The target is a glycopeptide from the fungal group Agaricomycotina, and the chain used here may be just one domain of it. Its binding site combines several strands with surrounding loops rich in small and polar residues.

Target sequence: MAYSRIFTALVASAIVFAGVNAESHTVTFVNNCGFGTPLLKANGQTLSTGGSVTFGGSLISAIAFLQTGSCGDNGEGCTLIETTLVNPTSPGSGSSTDISLIPPHSFSVTSGFGYFDGCDGAGADCTDANCPDAFHTSGQTGVQVACQSDNVNLAITFCD

The starting design, a 93-residue minibinder: MKKTKLVIWFVIDEDGDEVYSFKLLDEDADDDDEDDDEGVLYKGRAAVDFAKNEDGDYDDEVVILNALERIQFAVDRGELSAEDTENITVILK

Computed backbone of the complex, before any changes:
């Protein structure tokens, strides 16, 4: 691959990028189960298989779950984490994360999340199939956990 | 392209709490009454407090964005067809 012309353009682009305070969000996993593969997915794409990942912009409508070998491709049959990580642009806008057990999802392993580098200590944990901190129906109103901090990061935990 | 509408009501729930209720409906479905579930493709509720900042202020666009996020997650869960979300008109009641 010849990159000589690209090198010139990349130098100019690097200068532009170095002068911008870009939005950034990190998702990290803590898997204490001793089995399974953490997955982070959005837009039909796998974004992590357990490694920490940093996005140089927003993460919109992402899902996470522990693939136990029994989950569907989008976590069907397993506990689901749903998250949007985005810097707020108006009052009340911003990041939102929740745990869902709405069919076709169902409890598989203890799963939880917590924000860090903003909204520290805000999160949820679901330790059984009847946990109150997860969606069981779409009509529940106290399940989503908001964060109005710029550049907030998210830890997702399994069997913690 | 299939046309649908996302209709949002502000209601008081059974516990006396202020919530917003949203429904995704076919464009032609009756949307006069929050209690009427005829033609509903997907529905949900959320506390108004979710859409408020620390000062207790919110705007309707935050409510709309939360409802649209809930719709997108329903598609991702396989509960709602992506086709039903391709052309949404939003209606605040």
């Amino acid at each position: 691959m010849a990159y000589s012309r690209i090198f010139t353009a990349l130098v100019a682009s690097a200068i532009v990028f170095a002068g911008v305070n870009a939005e950034s969000h990190t998702v990290t996993f803590v898997n204490n189960c001793g089995f399974g593969t953490p997955l982070l997915k959005a837009n039909g794409q796998t974004l992590s298989t357990g490694g920490s990942v940093t996005f140089g912009g927003s993460l919109i409508s992402a899902i996470a779950f522990l693939q136990t070998g029994s989950c569907g491709d989008n976590g069907e049959g397993c506990t689901l984490i749903e998250t949007t990580l985005v810097n707020p642009t108006s009052p009340g806008s911003g990041s939102s994360t929740d745990i869902s057990l709405i069919p076709p999802h169902s409890f598989s392993v203890t799963s939880g999340f917590g924000y860090f580098d903003g909204c520290d200590g805000a999160g949820a944990d679901c330790t059984d199939a009847n946990c109150p901190d997860a969606f069981h129906t779409s009509g529940q109103t106290g399940v989503q956990v908001a964060c109005q901090s710029d550049n907030v990061n998210l830890a997702i935990t399994f069997c913690d | 392209m299939k046309k649908t509408k996302l209709v949002i009501w502000f209601v008081i729930d059974e516990d006396g709490d202020e919530v917003y209720s949203f429904k995704l409906l076919d464009e032609d479905a009756d949307d006069d009454d929050e209690d009427d579930d005829e033609g509903v493709l997907y529905k949900g509720r959320a506390a108004v407090d979710f859409a408020k900042n620390e000062d207790g202020d919110y705007d309707d666009e935050v409510v709309i964005l939360n409802a649209l996020e809930r719709i997108q997650f329903a598609v991702d869960r396989g509960e709602l067809s992506a086709e039903d979300t391709e052309n949404i008109t939003v209606i605040l009641k």

All structures and effects on binding here are computed, not measured, and may be mistaken. Each candidate is compared with the template, meaning the best design so far. Target residues are always introduced as such; all others belong to the binder.

Q: After the A46Q mutation, does predicted binding go down?

A: No, it stays about level. In strand 3, A46 only grazes target T141 and Q144, whereas glutamine rests against the former and hydrogen-bonds to the latter. F50 loses contact with target S96, perhaps offsetting the gain. The template keeps alanine.

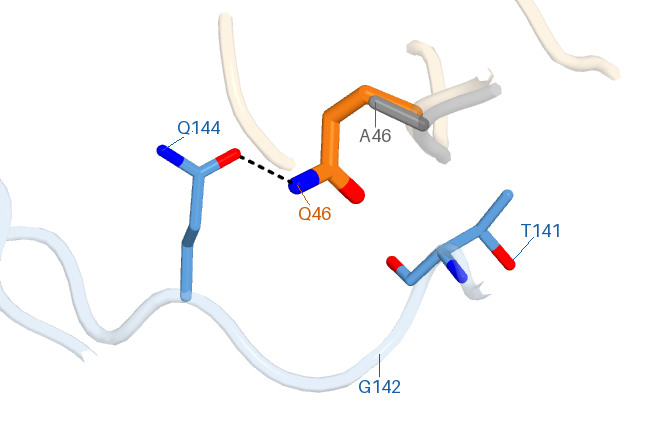
A46Q, with the old side chain in gray, the new one in orange, and target T141, G142 and Q144 in blue. Here and below, any dashes link polar atoms that lie close in one sampled model; a bond that most other predictions lack is treated as absent in the text.

Q: If V19T were the only difference from the template, would binding remain the same?

A: No, it is predicted to decrease. Both side chains sit against target T141 from strand 2, but threonine replaces a methyl with a hydroxyl, which may suit this contact less well. F50 also leaves target S96, though that happens without a net penalty in A46Q.

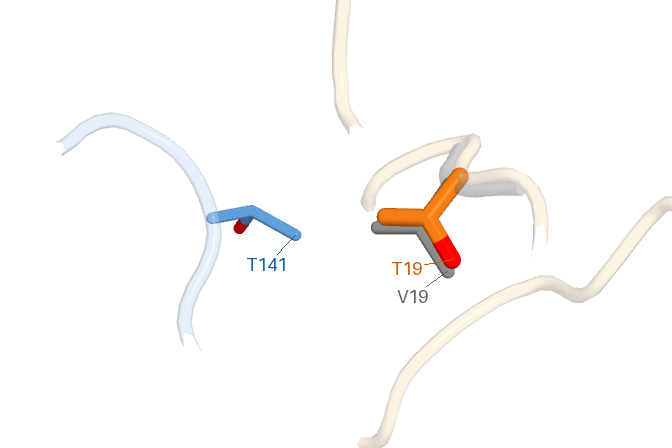
V19T beside target T141.

Q: Does the R77W candidate enhance binding to the target?

A: No, it reduces predicted binding. R77, in helix 1, forms a salt bridge with target E82 and lies against target I102 and H105. The tryptophan candidate cannot be placed reliably, so its contacts are unknown, but losing the positive charge is a plausible cause.

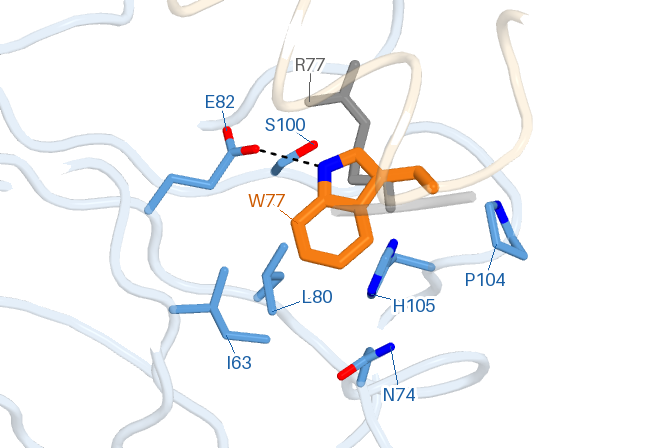
R77W among target residues including E82, P104 and H105.

Q: Does modelled binding fall with V19S?

A: Yes, sharply. Valine's packing on target T141 gives way to an uncertain binding arrangement. Serine is polar like threonine and also smaller, so the two results suggest that both nonpolar character and bulk matter here.

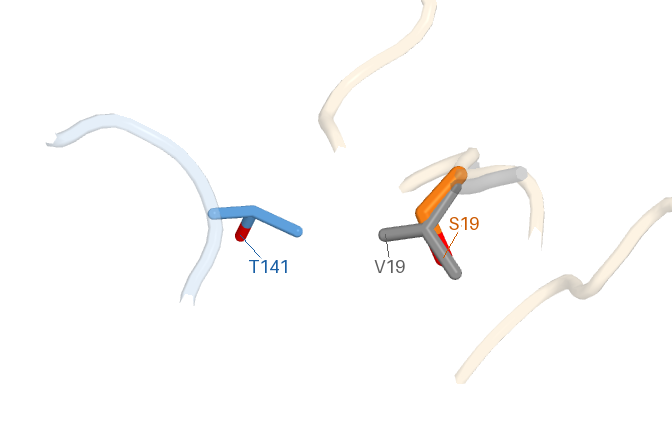
V19S beside target T141.

Q: With R77M as the sole change, would binding hold steady?

A: No, a large drop is predicted. Methionine is long and flexible, but cannot reproduce arginine's salt bridge to target E82, and no dependable pose emerges. Both neutral replacements fare worse, pointing to a need for charge, and R77 stays.

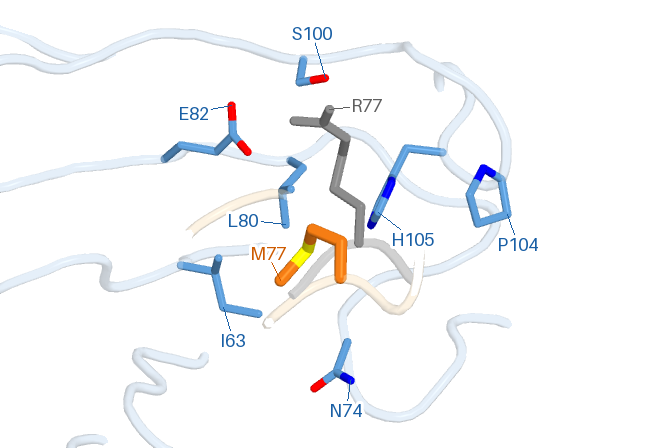
R77M with nearby target E82, S100, P104 and H105.

Q: Does F73R strengthen binding?

A: No, it weakens computed binding. From helix 1, F73 lies across target S61, I63 and E82. Arginine could in principle pair with that glutamate, but its placement is unresolved. The patch may prefer a broad, nonpolar ring.

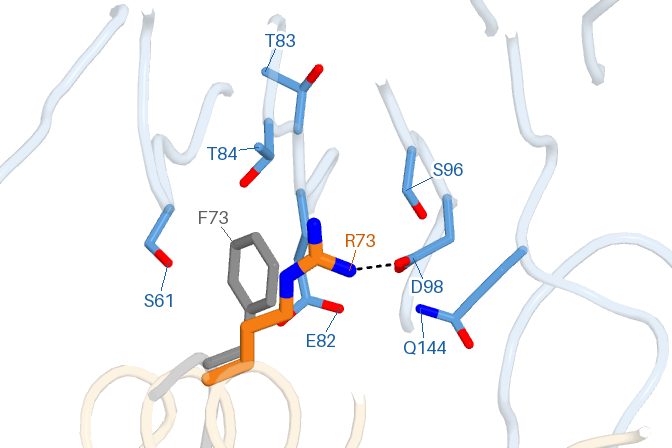
F73R near target residues including S61, E82 and T84.

Q: Is binding expected to go down after A51L?

A: No, it is expected to rise, and this candidate becomes the template. Loop residue A51 skims target P91 and G92, and leucine similarly skims target G92 and Q148. The larger changes lie elsewhere: F50 gains packing on target V145, the K52 backbone hydrogen-bonds to target Q148, and D59 pairs backbone to backbone with target P91. Meanwhile, N53 leaves that proline and N66 loses its hydrogen bond to target Q144. Leucine may act indirectly, by resettling the loop.

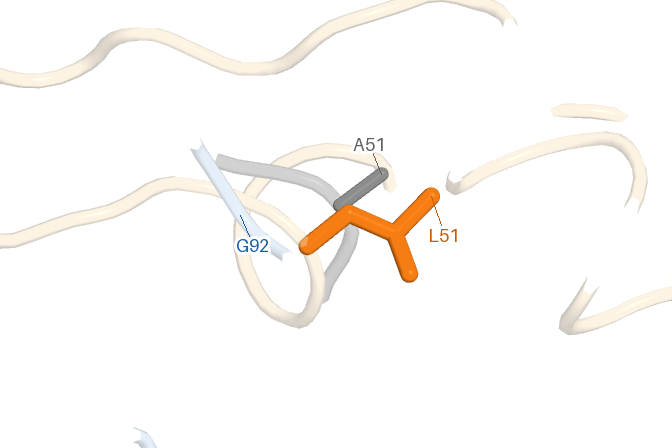
A51L beside target G92.

Q: If only R45T set a candidate apart from this template, would binding be unchanged?

A: No, predicted binding would decrease. In strand 3, either residue makes a main-chain hydrogen bond with the backbone of target S138 and rests on target G139. The contacts do not explain the loss.

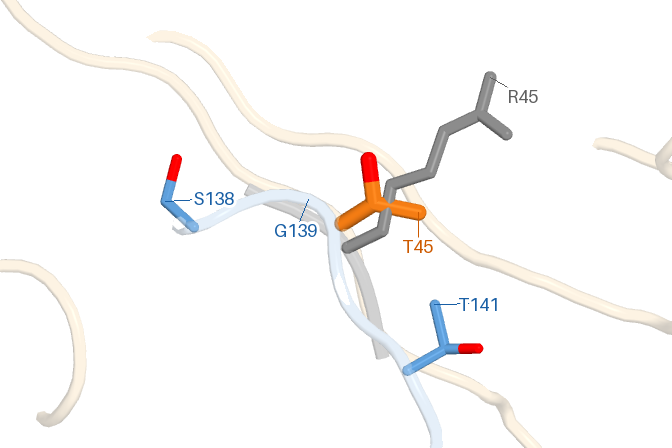
R45T alongside target S138, G139 and T141.

Q: Does the D76Y candidate enhance binding?

A: Yes, it enhances predicted binding, and Y76 is carried forward. In helix 1, aspartate scarcely reaches target N74. Tyrosine packs against target I63 and hydrogen-bonds to the backbone of target N43. Its ring and hydroxyl appear well matched to a nonpolar surface with a polar edge.

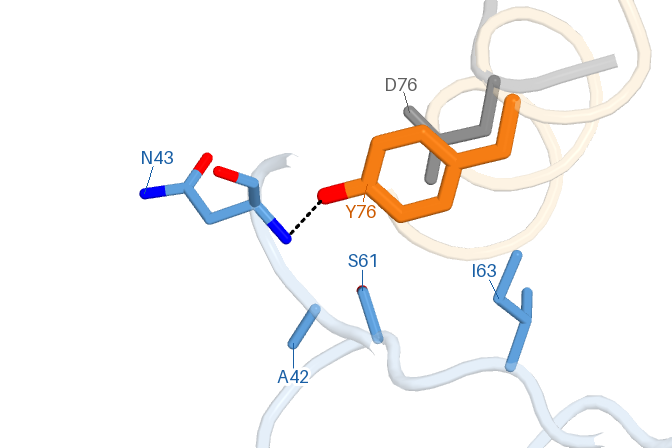
D76Y with target A42, N43, S61 and I63.

Q: After V62A, does computed binding decline?

A: No, it goes up, and A62 joins the template. This helix 1 position sits against target G92 and S93 before and after. Y42 loses its packing on target S138, and K52 its backbone hydrogen bond to target Q148. A smaller side chain may fit the target loop more comfortably, though no new contact accounts for the gain.

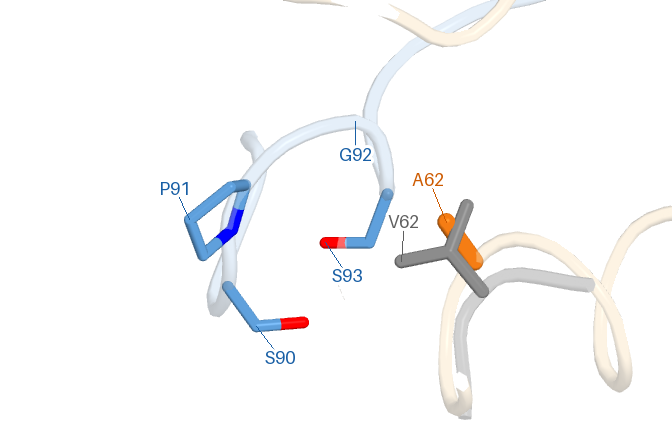
V62A beside target S90, P91, G92 and S93.

Q: Would binding stay the same with F73T alone?

A: No, it is modelled to fall. In this template, F73 covers target S61, A62, I63 and E82. Threonine still touches target S61 and E82, and hydrogen-bonds to the latter, while Y76 gains a backbone hydrogen bond with target N74. These polar additions apparently cannot replace the lost nonpolar packing, consistent with F73R.

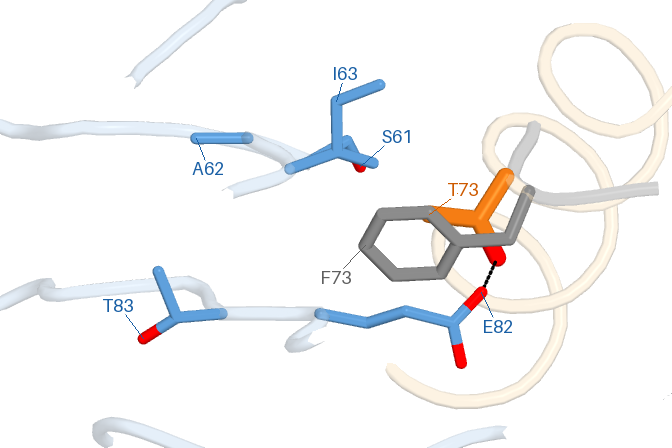
F73T with target S61, A62, I63 and E82.

Q: Does R70N improve binding?

A: No, it greatly reduces predicted binding. From helix 1, R70 leans on target F135 and hydrogen-bonds to target Q144 and the backbone of target S138. Asparagine merely brushes target Q144 and is probably too short to span these partners.

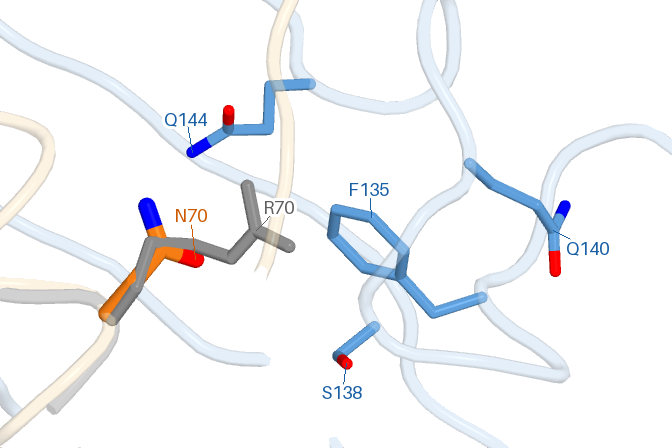
R70N among target F135, S138, Q140 and Q144.

Q: Does predicted binding drop after F50L?

A: No, it stays roughly level, and the template retains F50. This loop phenylalanine contacts target S96, Q144 and A146, while leucine contacts target Q144, V145 and A146. Nonpolar packing here does not seem to require an aromatic ring.

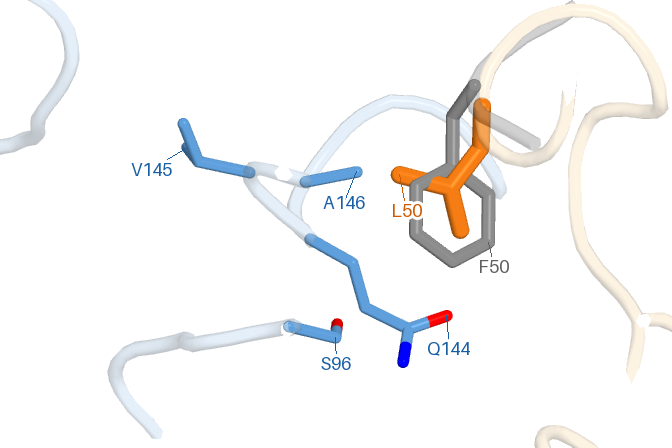
F50L with target S96, Q144, V145 and A146.

Q: If R45L were the only change, would binding remain as it is?

A: No, computed binding would fall steeply. Leucine keeps contact with target G139 and adds target T141, but the backbone pairing with target S138 disappears. V19 also loses target T141, and R70 its hydrogen bond to target Q144. A shifted strand may explain why this costs more than R45T, which preserves the pairing.

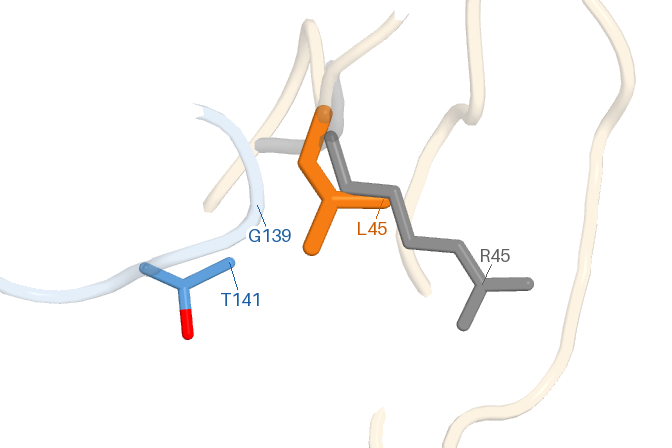
R45L near target G139 and T141, with the old binder laid onto the new pose.

Q: Does the Y58H candidate bind more strongly?

A: No, predicted binding is essentially unaltered, so Y58 stays. Either ring at this loop position only just meets target P91. Elsewhere, Y42 regains target S138, E61 hydrogen-bonds to target T89 and N66 to target Q144, while V19 leaves target T141. These changes may cancel out.

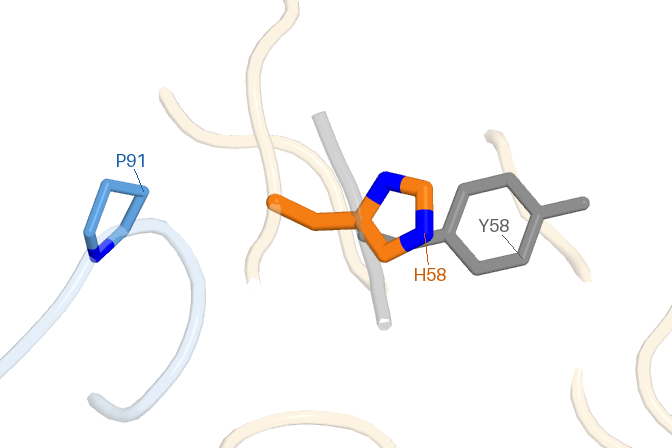
Y58H beside target P91.

Q: Does E79K lower modelled binding?

A: No, it remains about the same, and E79 is kept. This loop glutamate lightly touches target I102 and P103. Lysine hydrogen-bonds to that proline's backbone, and Y76 adds a backbone hydrogen bond with target N74. At the interface rim, competition from water may leave such bonds worth little.

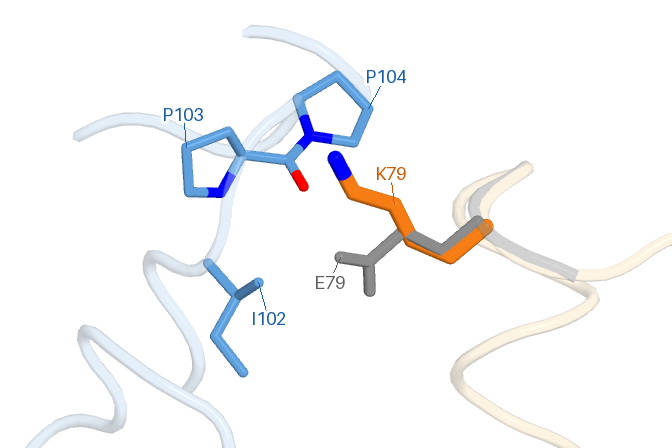
E79K near target I102, P103 and P104.

Q: With F50W as the only difference, would binding be the same?

A: No, it is predicted to decrease, so F50 stays. Tryptophan keeps this loop position's contacts with target Q144 and A146 but loses target S96. Leucine loses that serine too, yet picks up target V145 and holds level, so the bulkier double ring may simply fit this surface less well.

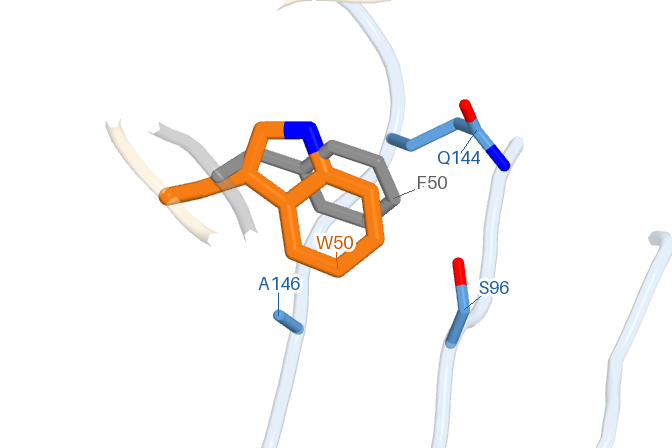
F50W with target S96, Q144 and A146.

Q: Does the E69D candidate enhance binding to the target?

A: Yes, it enhances predicted binding, and D69 enters the template. In helix 1, glutamate hydrogen-bonds to target T84, whereas aspartate bonds to target S61 as well. E61 gains a hydrogen bond to target T89 and Y76 a backbone bond with target N74, although F73 loses target A62. The shorter side chain probably positions the same carboxylate better between the target's hydroxyls.

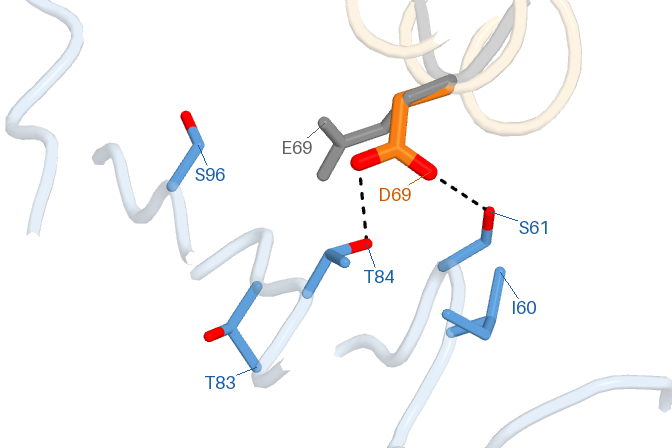
E69D among target residues including S61, T83 and T84.

The best design overall is A51L+V62A+E69D+D76Y. It is predicted to bind far better than the start, and its interface is modelled with confidence.

Final sequence: MKKTKLVIWFVIDEDGDEVYSFKLLDEDADDDDEDDDEGVLYKGRAAVDFLKNEDGDYDDEAVILNALDRIQFAVYRGELSAEDTENITVILK

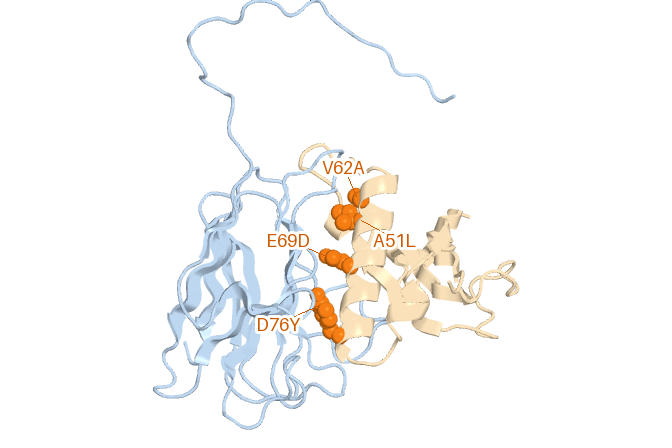
The whole final complex, with the target in pale blue, the binder in pale orange, and the side chains that differ from the start as orange spheres.

What, then, does this target want from a binder? The predictions favor an interface centred on helix 1. R70 provides the reach to meet target F135, S138 and Q144, and R77 a positive charge for target E82. The aromatic rings of F73 and Y76 cover target I63, a short acid at position 69 bridges target S61 and T84, and a small side chain at 62 suits target G92 and S93.

Beyond the helix, they favor nonpolar valine at 19 against target T141, arginine at 45 with its backbone paired to target S138, phenylalanine or leucine at 50, and leucine at 51. The mutations tried at 46, 58 and 79 make little difference. The changes to avoid, by these predictions, are small polar residues at 19, threonine or leucine at 45, tryptophan at 50, a short side chain at 70, loss of the ring at 73 and loss of the charge at 77.